# Designing a nanobody against a DUF7079 protein

Our target is a DUF7079 domain-containing protein from Pseudomonadota: MGNILTDIDLCEALSDIFVDNEVDYEYIASVAKHFPLEHVEMVFFEWVAPVCYTNGFTPVPPVWTFFDREQLWEDIQIVREKKIMGNKIEKIKMDIRQCFLRRYLAKDWQYLKKRLVD

Our starting nanobody, numbered sequentially along its chain, is: QLQLVESGGGLVQAGGSLRLSCTASGFALLMGWFRQGPGKEREFVASILMRSGVTYYADSVKGRFTISRDNAKNTLYLQMNSLKSEDTAVYYCATLDYGDDDVYDPSSYGYWGKGTRVTVSS

Co-folded model of the target and the binder:
């Protein structure tokens, strides 16, 4: 009986980037290296970041929270459904936010990517 | 690897009814039906978001076909009523690829069944 990693495991690992300022990229890479790089990039920017990045939008100081595995997965499915169901205006807003997220998280992604490529 | 198995195809008289089933071996966000008639491109029929139950239909089948799901069995259904000769096709079950959001475009779907043949006779 081996460990079979799933998208839920990948999402949970990637969410660690958003919980604390100190990020254990070695741990995250140990999970993410089991997936194709293109898939990891999509999951990070399009699934996890839209759910988790909201910590930067409030005037309240950051809190030390973790993302509950099952709640994270449910929130991700809601984001995915909204992209499918969204009207033209909502899809434009999502595209704009995606551009935003890719710029703001570029260094975080590069730190992880370097460990996946090497 | 997600596997999709269709069943329920067959020969039916025009005006008759038929019910197709598709069982998925794992999680699917959205499942749908496509069909390919003789000499035609594969075309969208209907799809459903498995969690919320939101449905999408091609104009040509609205009012005649009903898509539904049973999450306990991870199974997709297509109830086809008032069948016409132009409904003759191989019907394919498919799941939407995570990289695309165009429900109507077959290129947006990543996993496909082998298909089940429906023939509507006069």
């Amino acid at each position: 009986m081996g460990n079979i990693l799933t998208d839920i495991d990948l999402c949970e690992a990637l969410s660690d980037i958003f919980v604390d300022n100190e990020v254990d990229y070695e741990y995250i890479a140990s999970v993410a290296k089991h997936f194709p790089l293109e898939h990891v990039e999509m999951v990070f920017f399009e699934w996890v970041a839209p759910v988790c990045y909201t910590n930067g939008f409030t005037p309240v100081p950051p809190v030390w929270t973790f993302f509950d595995r099952e709640q994270l997965w449910e929130d991700i499915q809601i984001v995915r459904e909204k992209k499918i169901m969204g009207n033209k205006i909502e899809k434009i807003k999502m595209d704009i936010r995606q551009c935003f997220l890719r710029r703001y998280l570029a260094k975080d992604w590069q730190y992880l990517k370097k460990r996946l490529v090497d | 690897q997600l596997q999709l198995v269709e069943s329920g195809g067959g020969l039916v008289q025009a005006g008759g009814s038929l019910r197709l089933s598709c069982t998925a071996s794992g999680f699917a966000l959205l499942m749908g039906w496509f069909r390919q008639g003789p000499g035609k491109e594969r075309e969208f029929v209907a799809s459903i978001l498995m969690r919320s139950g939101v449905t999408y239909y091609a104009d040509s089948v609205k009012g005649r076909f009903t898509i539904s799901r049973d999450n306990a069995k991870n199974t997709l259904y297509l109830q086809m009523n008032s069948l016409k000769s132009e409904d003759t096709a191989v019907y394919y079950c498919a799941t939407l690829d995570y990289g695309d959001d165009d429900v109507y475009d077959p290129s947006s779907y990543g996993y496909w069944g082998k298909g089940t043949r429906v023939t509507v006779s006069s």

Nothing here is measured: every structure and every effect on binding is a computational prediction.

## Around the target's Glu81 and Met85

We begin with Y56R, at a binder tyrosine that only grazes the target's Ile84 and Met85. The candidate ranks lower than its parent, our starting design. The arginine forms salt bridges with target Glu74 and Asp75, but in a different pose, so those charges may draw the nanobody away from a better fit.

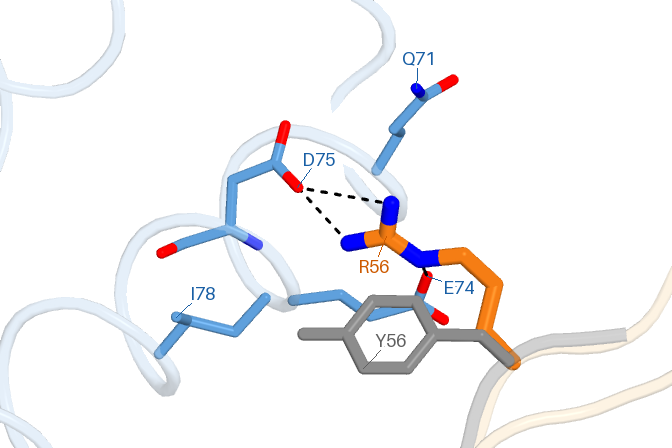
Y56R near target Glu74 and Asp75, with the old binder laid onto the new pose, the old side chain gray, the new one orange and target residues blue. Here and below, any dashes link polar atoms that lie close in one sampled model; the text goes by what most predictions agree on, which may be fewer bonds.

Now take L29G, R51E and D101Y together. The binder's Leu29 lies against target Arg80 and Ile84, while its Arg51 pairs with target Glu74 and Glu81, and its Asp101 with target Lys91. Computed binding goes down sharply. No reliable pose emerges; placing an acid among glutamates is one plausible cause.

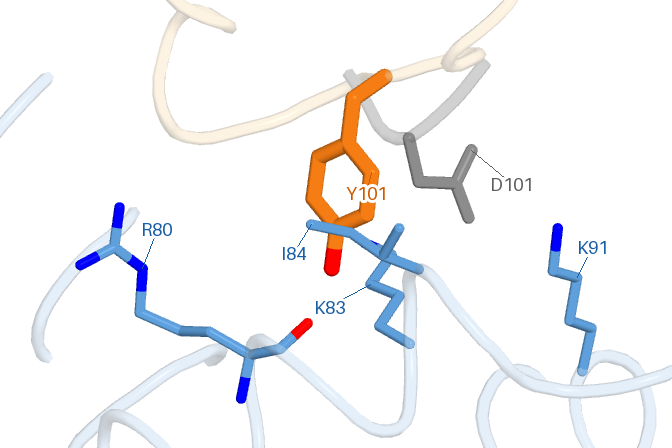
D101Y, laid onto the parent's pose, near target Ile84 and Lys91.

What about R51H alone? Besides its two salt bridges, the arginine rests against target Ile78 and Glu81. This candidate ranks higher and becomes the parent. Histidine nestles against target Glu74, Gln77 and Glu81, with a backbone hydrogen bond to Glu81, and the binder's Leu29 and Leu49 gain contacts. A compact ring may fit well enough to outweigh salt bridges, which often contribute little when exposed to water.

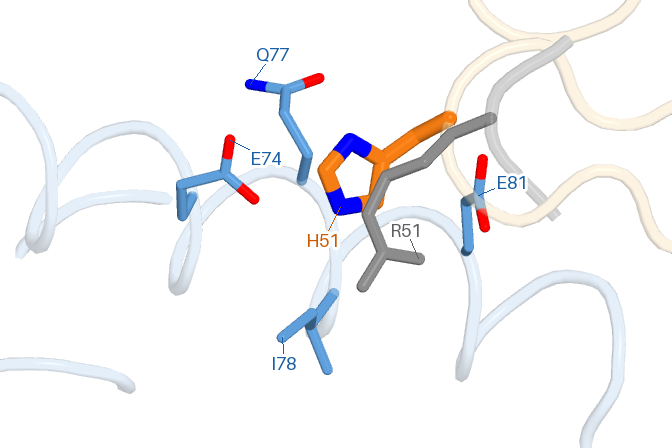
R51H among target Glu74, Gln77, Ile78 and Glu81.

L49H replaces a leucine that sits against target Glu81, Ile84 and Met85. It is predicted to weaken binding greatly. We get no dependable pose, perhaps because a polar ring suits the greasy isoleucine and methionine poorly.

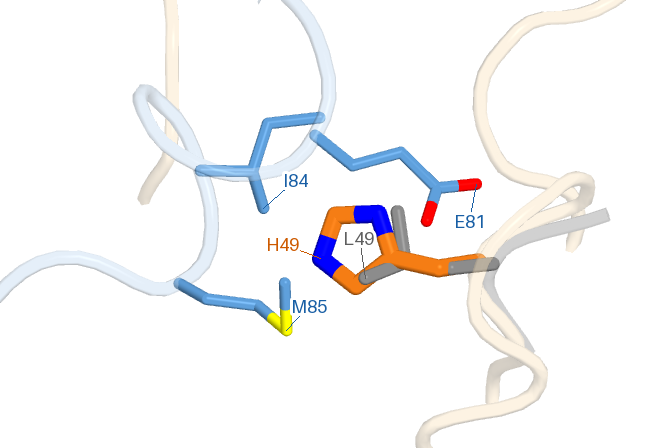
L49H, overlaid on the parent's pose, beside target Glu81, Ile84 and Met85.

L49F offers that same patch a nonpolar ring in place of leucine. It scores below the parent. Phenylalanine reaches the same target residues, so the contacts don't explain the drop, though leucine's smaller, branched shape may fit better.

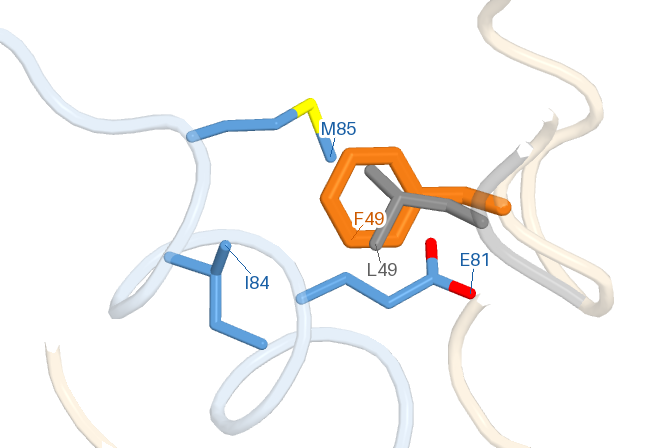
L49F beside target Glu81, Ile84 and Met85.

Next, L49H comes with S52Y and D101W. Along with that leucine, we replace a serine hydrogen-bonded to target Glu81 and the aspartate paired with target Lys91. The candidate ranks far lower. Its pose is uncertain, and since L49H does similar harm alone, we learn little about its companions.

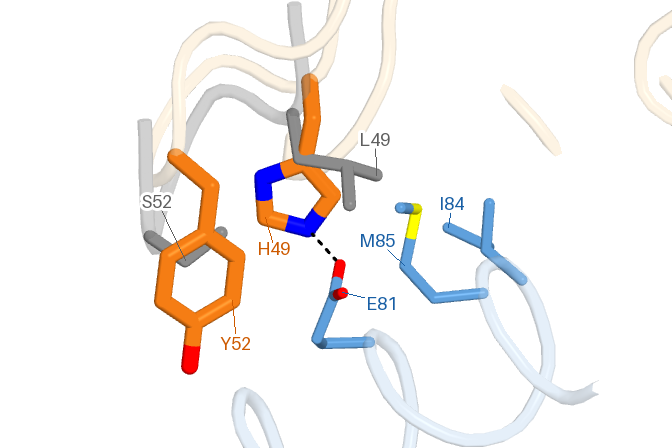
S52Y and L49H near target Glu81, Ile84 and Met85.

Consider L30H, L49F and H51V. The binder's Leu30 skims target Ile84, Leu49 covers the patch we just met, and His51 lies against target Glu74, Gln77 and Glu81. Computed binding falls steeply. The new histidine finds no lasting partner, and the valine keeps Gln77 and the backbone bond but no longer packs against the glutamates. That loss may add to the cost of L49F.

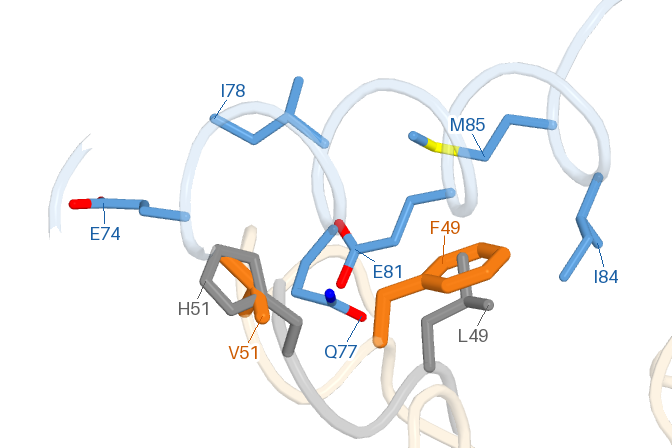
H51V and L49F with target Glu74, Gln77, Glu81 and Met85.

## The long loop and its neighbors

S52T, Y56L and Y98F alter the serine bonded to target Glu81, the lightly touching binder Tyr56, and Tyr98 in the nanobody's long loop. Tyr98 leans on target Met42 and Trp47 and hydrogen-bonds to Glu46. The candidate scores far below the parent. It has no trustworthy pose; disturbed hydrogen bonding could contribute, but we cannot single out a mutation.

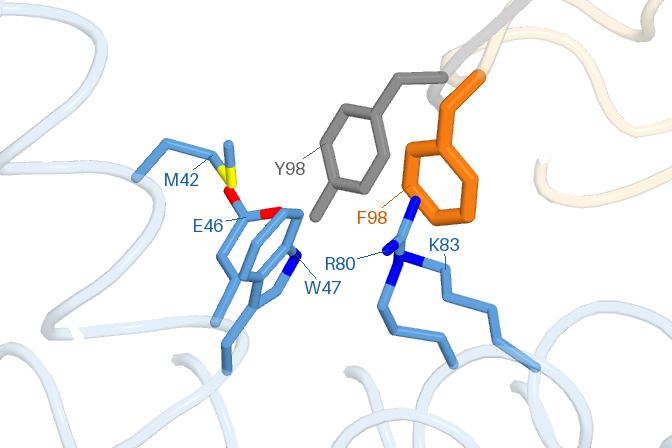
Y98F, placed on the parent's pose, near target Met42, Glu46 and Trp47.

D100W changes an aspartate that hardly reaches target Ile84. It ranks much lower, with no convincing pose. So faint a contact doesn't explain this, though the loop may struggle to accommodate a bulky indole.

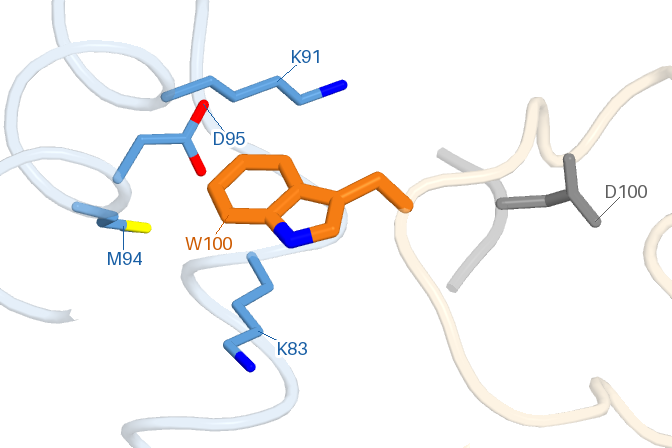
D100W near target Lys83, Lys91, Met94 and Asp95.

With L30N, Y56T and L96V, we change two residues that brush target Ile84 and a leucine, at 96, that packs against it. The trio is predicted to weaken binding severely. The pose is unresolved, possibly because shorter or more polar side chains cover Ile84 less well.

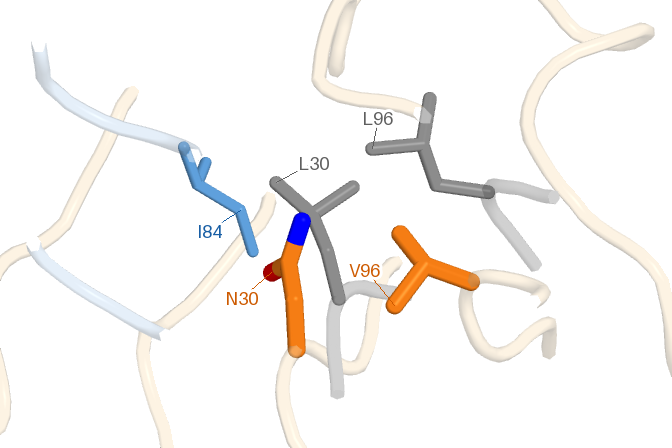
L96V and L30N around target Ile84.

Now try L29N, Y56D and Y98W. The leucine contacts target Arg80, Glu81 and Ile84, the first tyrosine sits at the margin, and the second meets target Met42, Glu46 and Trp47. Computed binding goes far down. With no settled pose, lost leucine packing, added charge and extra bulk all remain suspects.

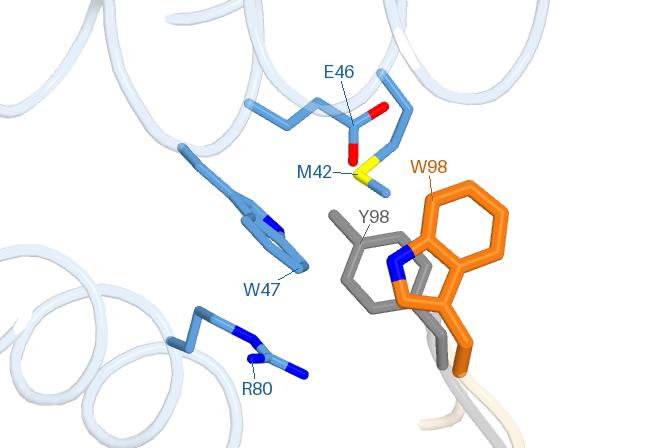
Y98W, superimposed on the parent's pose, near target Met42, Glu46 and Trp47.

M50W, Y98H and D100K replace that same binder Tyr98, plus a methionine grazing target Glu81 and the aspartate grazing target Ile84. This candidate scores far above the parent and takes its place.

The tryptophan lies against target Glu74 and Gln77 and makes a backbone hydrogen bond to Glu81. The new histidine retains only target Met42, and the lysine still scarcely meets Ile84. Binder Leu29 gains target Gln77, both it and binder Leu49 release Ile84, and binder His51 stops packing against Glu81. The broad indole lying on the helix is an attractive explanation, but the smaller ring at 98 or the charge reversal at 100 could matter too.

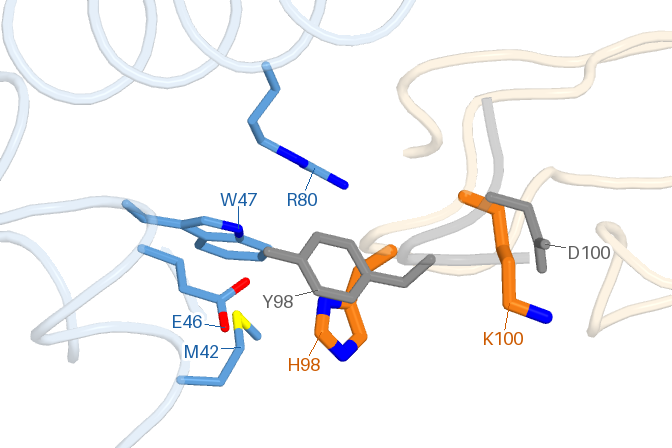
Y98H and D100K with target Met42, Glu46, Trp47 and Arg80.

## Along the target from Trp73 to Lys91

On this parent come F27I, L49Y and S52Y. The phenylalanine rests on target Trp73 and Gln77, the leucine on Glu81 and Met85, and the serine bonds to Glu81. The candidate ranks far lower. It cannot be placed reliably; two tyrosines may crowd the helix while an aromatic contact is lost at 27.

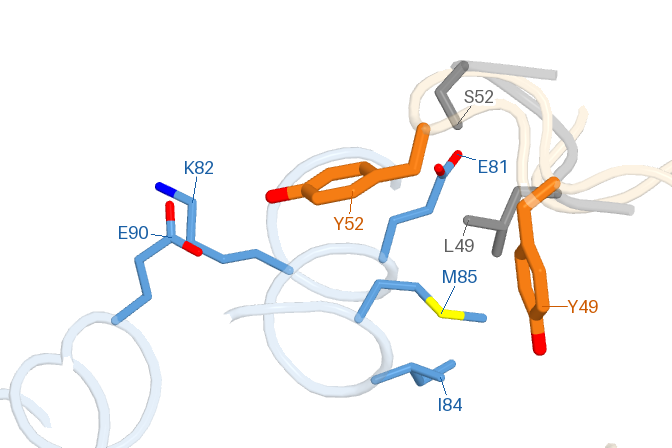
S52Y and L49Y near target Glu81, Lys82, Ile84 and Met85.

S52I changes only the serine, which holds target Glu81 through both backbone and side-chain hydrogen bonds. Computed binding drops a long way, and no clear pose remains. Isoleucine is larger and has no hydroxyl, so it probably both crowds the site and deprives the glutamate of a partner.

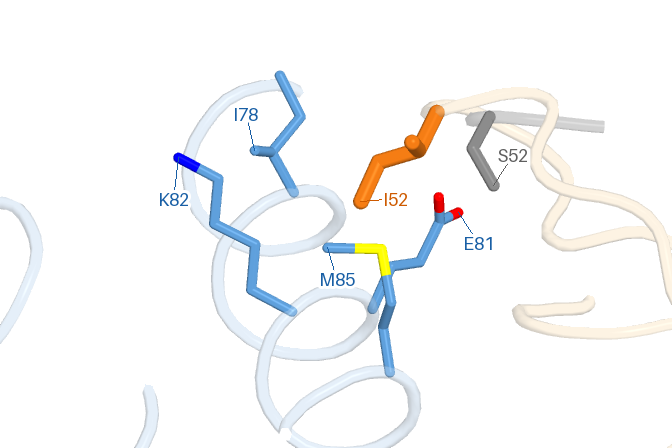
S52I among target Ile78, Glu81, Lys82 and Met85.

L96D puts an acid where leucine meets target Ile84. It scores far below the parent. Aspartate makes no stable contact, and although binder Leu49 regains Ile84, the binder's Phe27, Trp50 and His98 lose target Trp73, Gln77 and Met42, respectively. The leucine seems to help seat the wider interface.

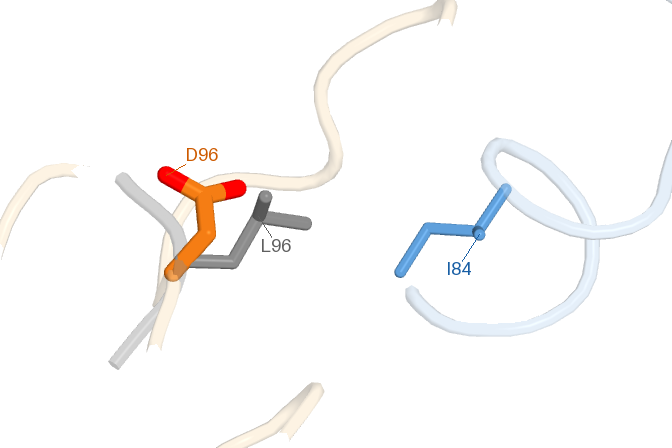
L96D beside target Ile84.

Take L49F with two reversions, H51R and H98Y. Here the leucine touches target Glu81 and Met85, the first histidine contacts Ile78 and hydrogen-bonds to Glu74 and Glu81, and the second touches Met42. Together the mutations are predicted to weaken binding greatly.

Phenylalanine adds target Ile84, arginine recovers its Glu74 salt bridge, and tyrosine recovers Glu46 and Trp47. Yet the binder's Leu29 and Trp50 both lose target Gln77, and Leu29 also loses Glu81. The larger side chains may win local contacts at the expense of the overall fit.

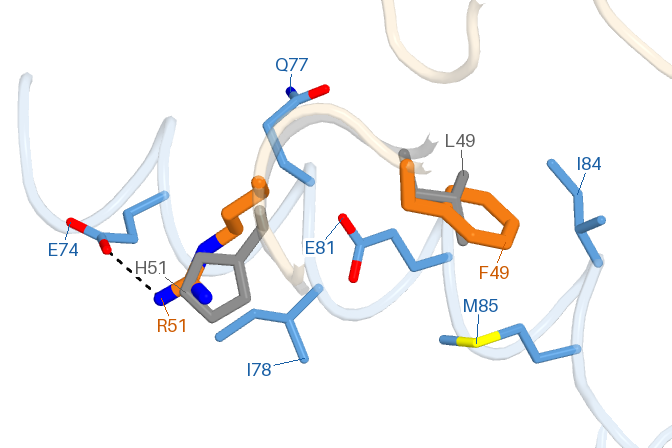
H51R and L49F with target Glu74, Ile78, Glu81 and Ile84.

D101Q neutralizes an aspartate that lies against target Ile84 and Lys91 and forms a salt bridge with the lysine. It ranks about level with the parent, which we keep. Glutamine packs against target Lys83 and Lys91 and hydrogen-bonds to the latter, apparently a fair exchange.

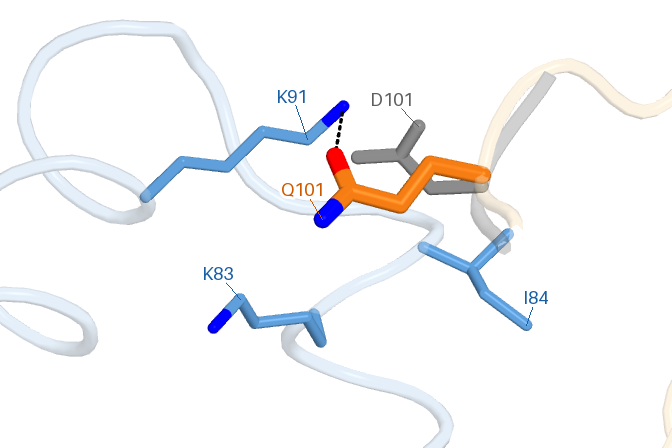
D101Q near target Lys83, Ile84 and Lys91.

## The interface as a whole

Our best design carries M50W, R51H, Y98H and D100K. It ranks far higher than the start, and its interface is predicted with confidence.

Its sequence is: QLQLVESGGGLVQAGGSLRLSCTASGFALLMGWFRQGPGKEREFVASILWHSGVTYYADSVKGRFTISRDNAKNTLYLQMNSLKSEDTAVYYCATLDHGKDDVYDPSSYGYWGKGTRVTVSS

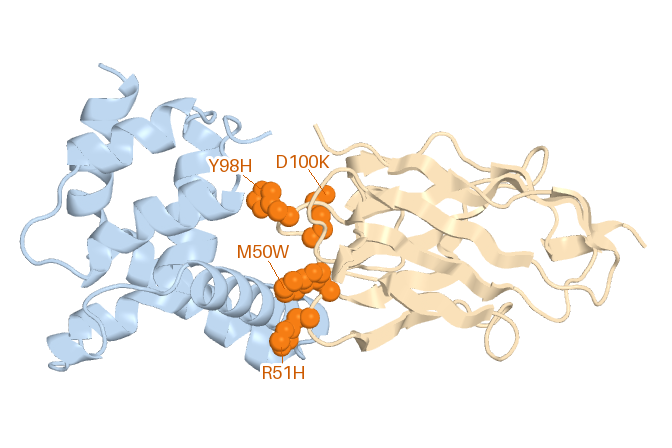
The final complex, with the target pale blue, the binder pale orange and side chains that differ from the start as orange spheres.

So what does this target want? The predictions favor a close fit along its helix from Trp73 to Met85. On the binder, that means leucines at 49 and 96, against target Met85 and Ile84, and a small hydrogen-bonding serine at 52, facing target Glu81. At 51 they prefer histidine to arginine, despite the surrounding acids. Position 101 accepts either aspartate or glutamine as a polar partner for target Lys91.

The binder's Trp50, His98 and Lys100 are favored as a set, with their separate shares unknown. Its Phe27, Leu29 and Val54 supply further nonpolar packing in the model, though none is tested alone.

The predictions argue against rings at binder position 49, a bulky nonpolar residue at 52, arginine at 56, an acid at 96 and tryptophan at 100. Against this helix, they tend to reward a snug fit more than an extra salt bridge.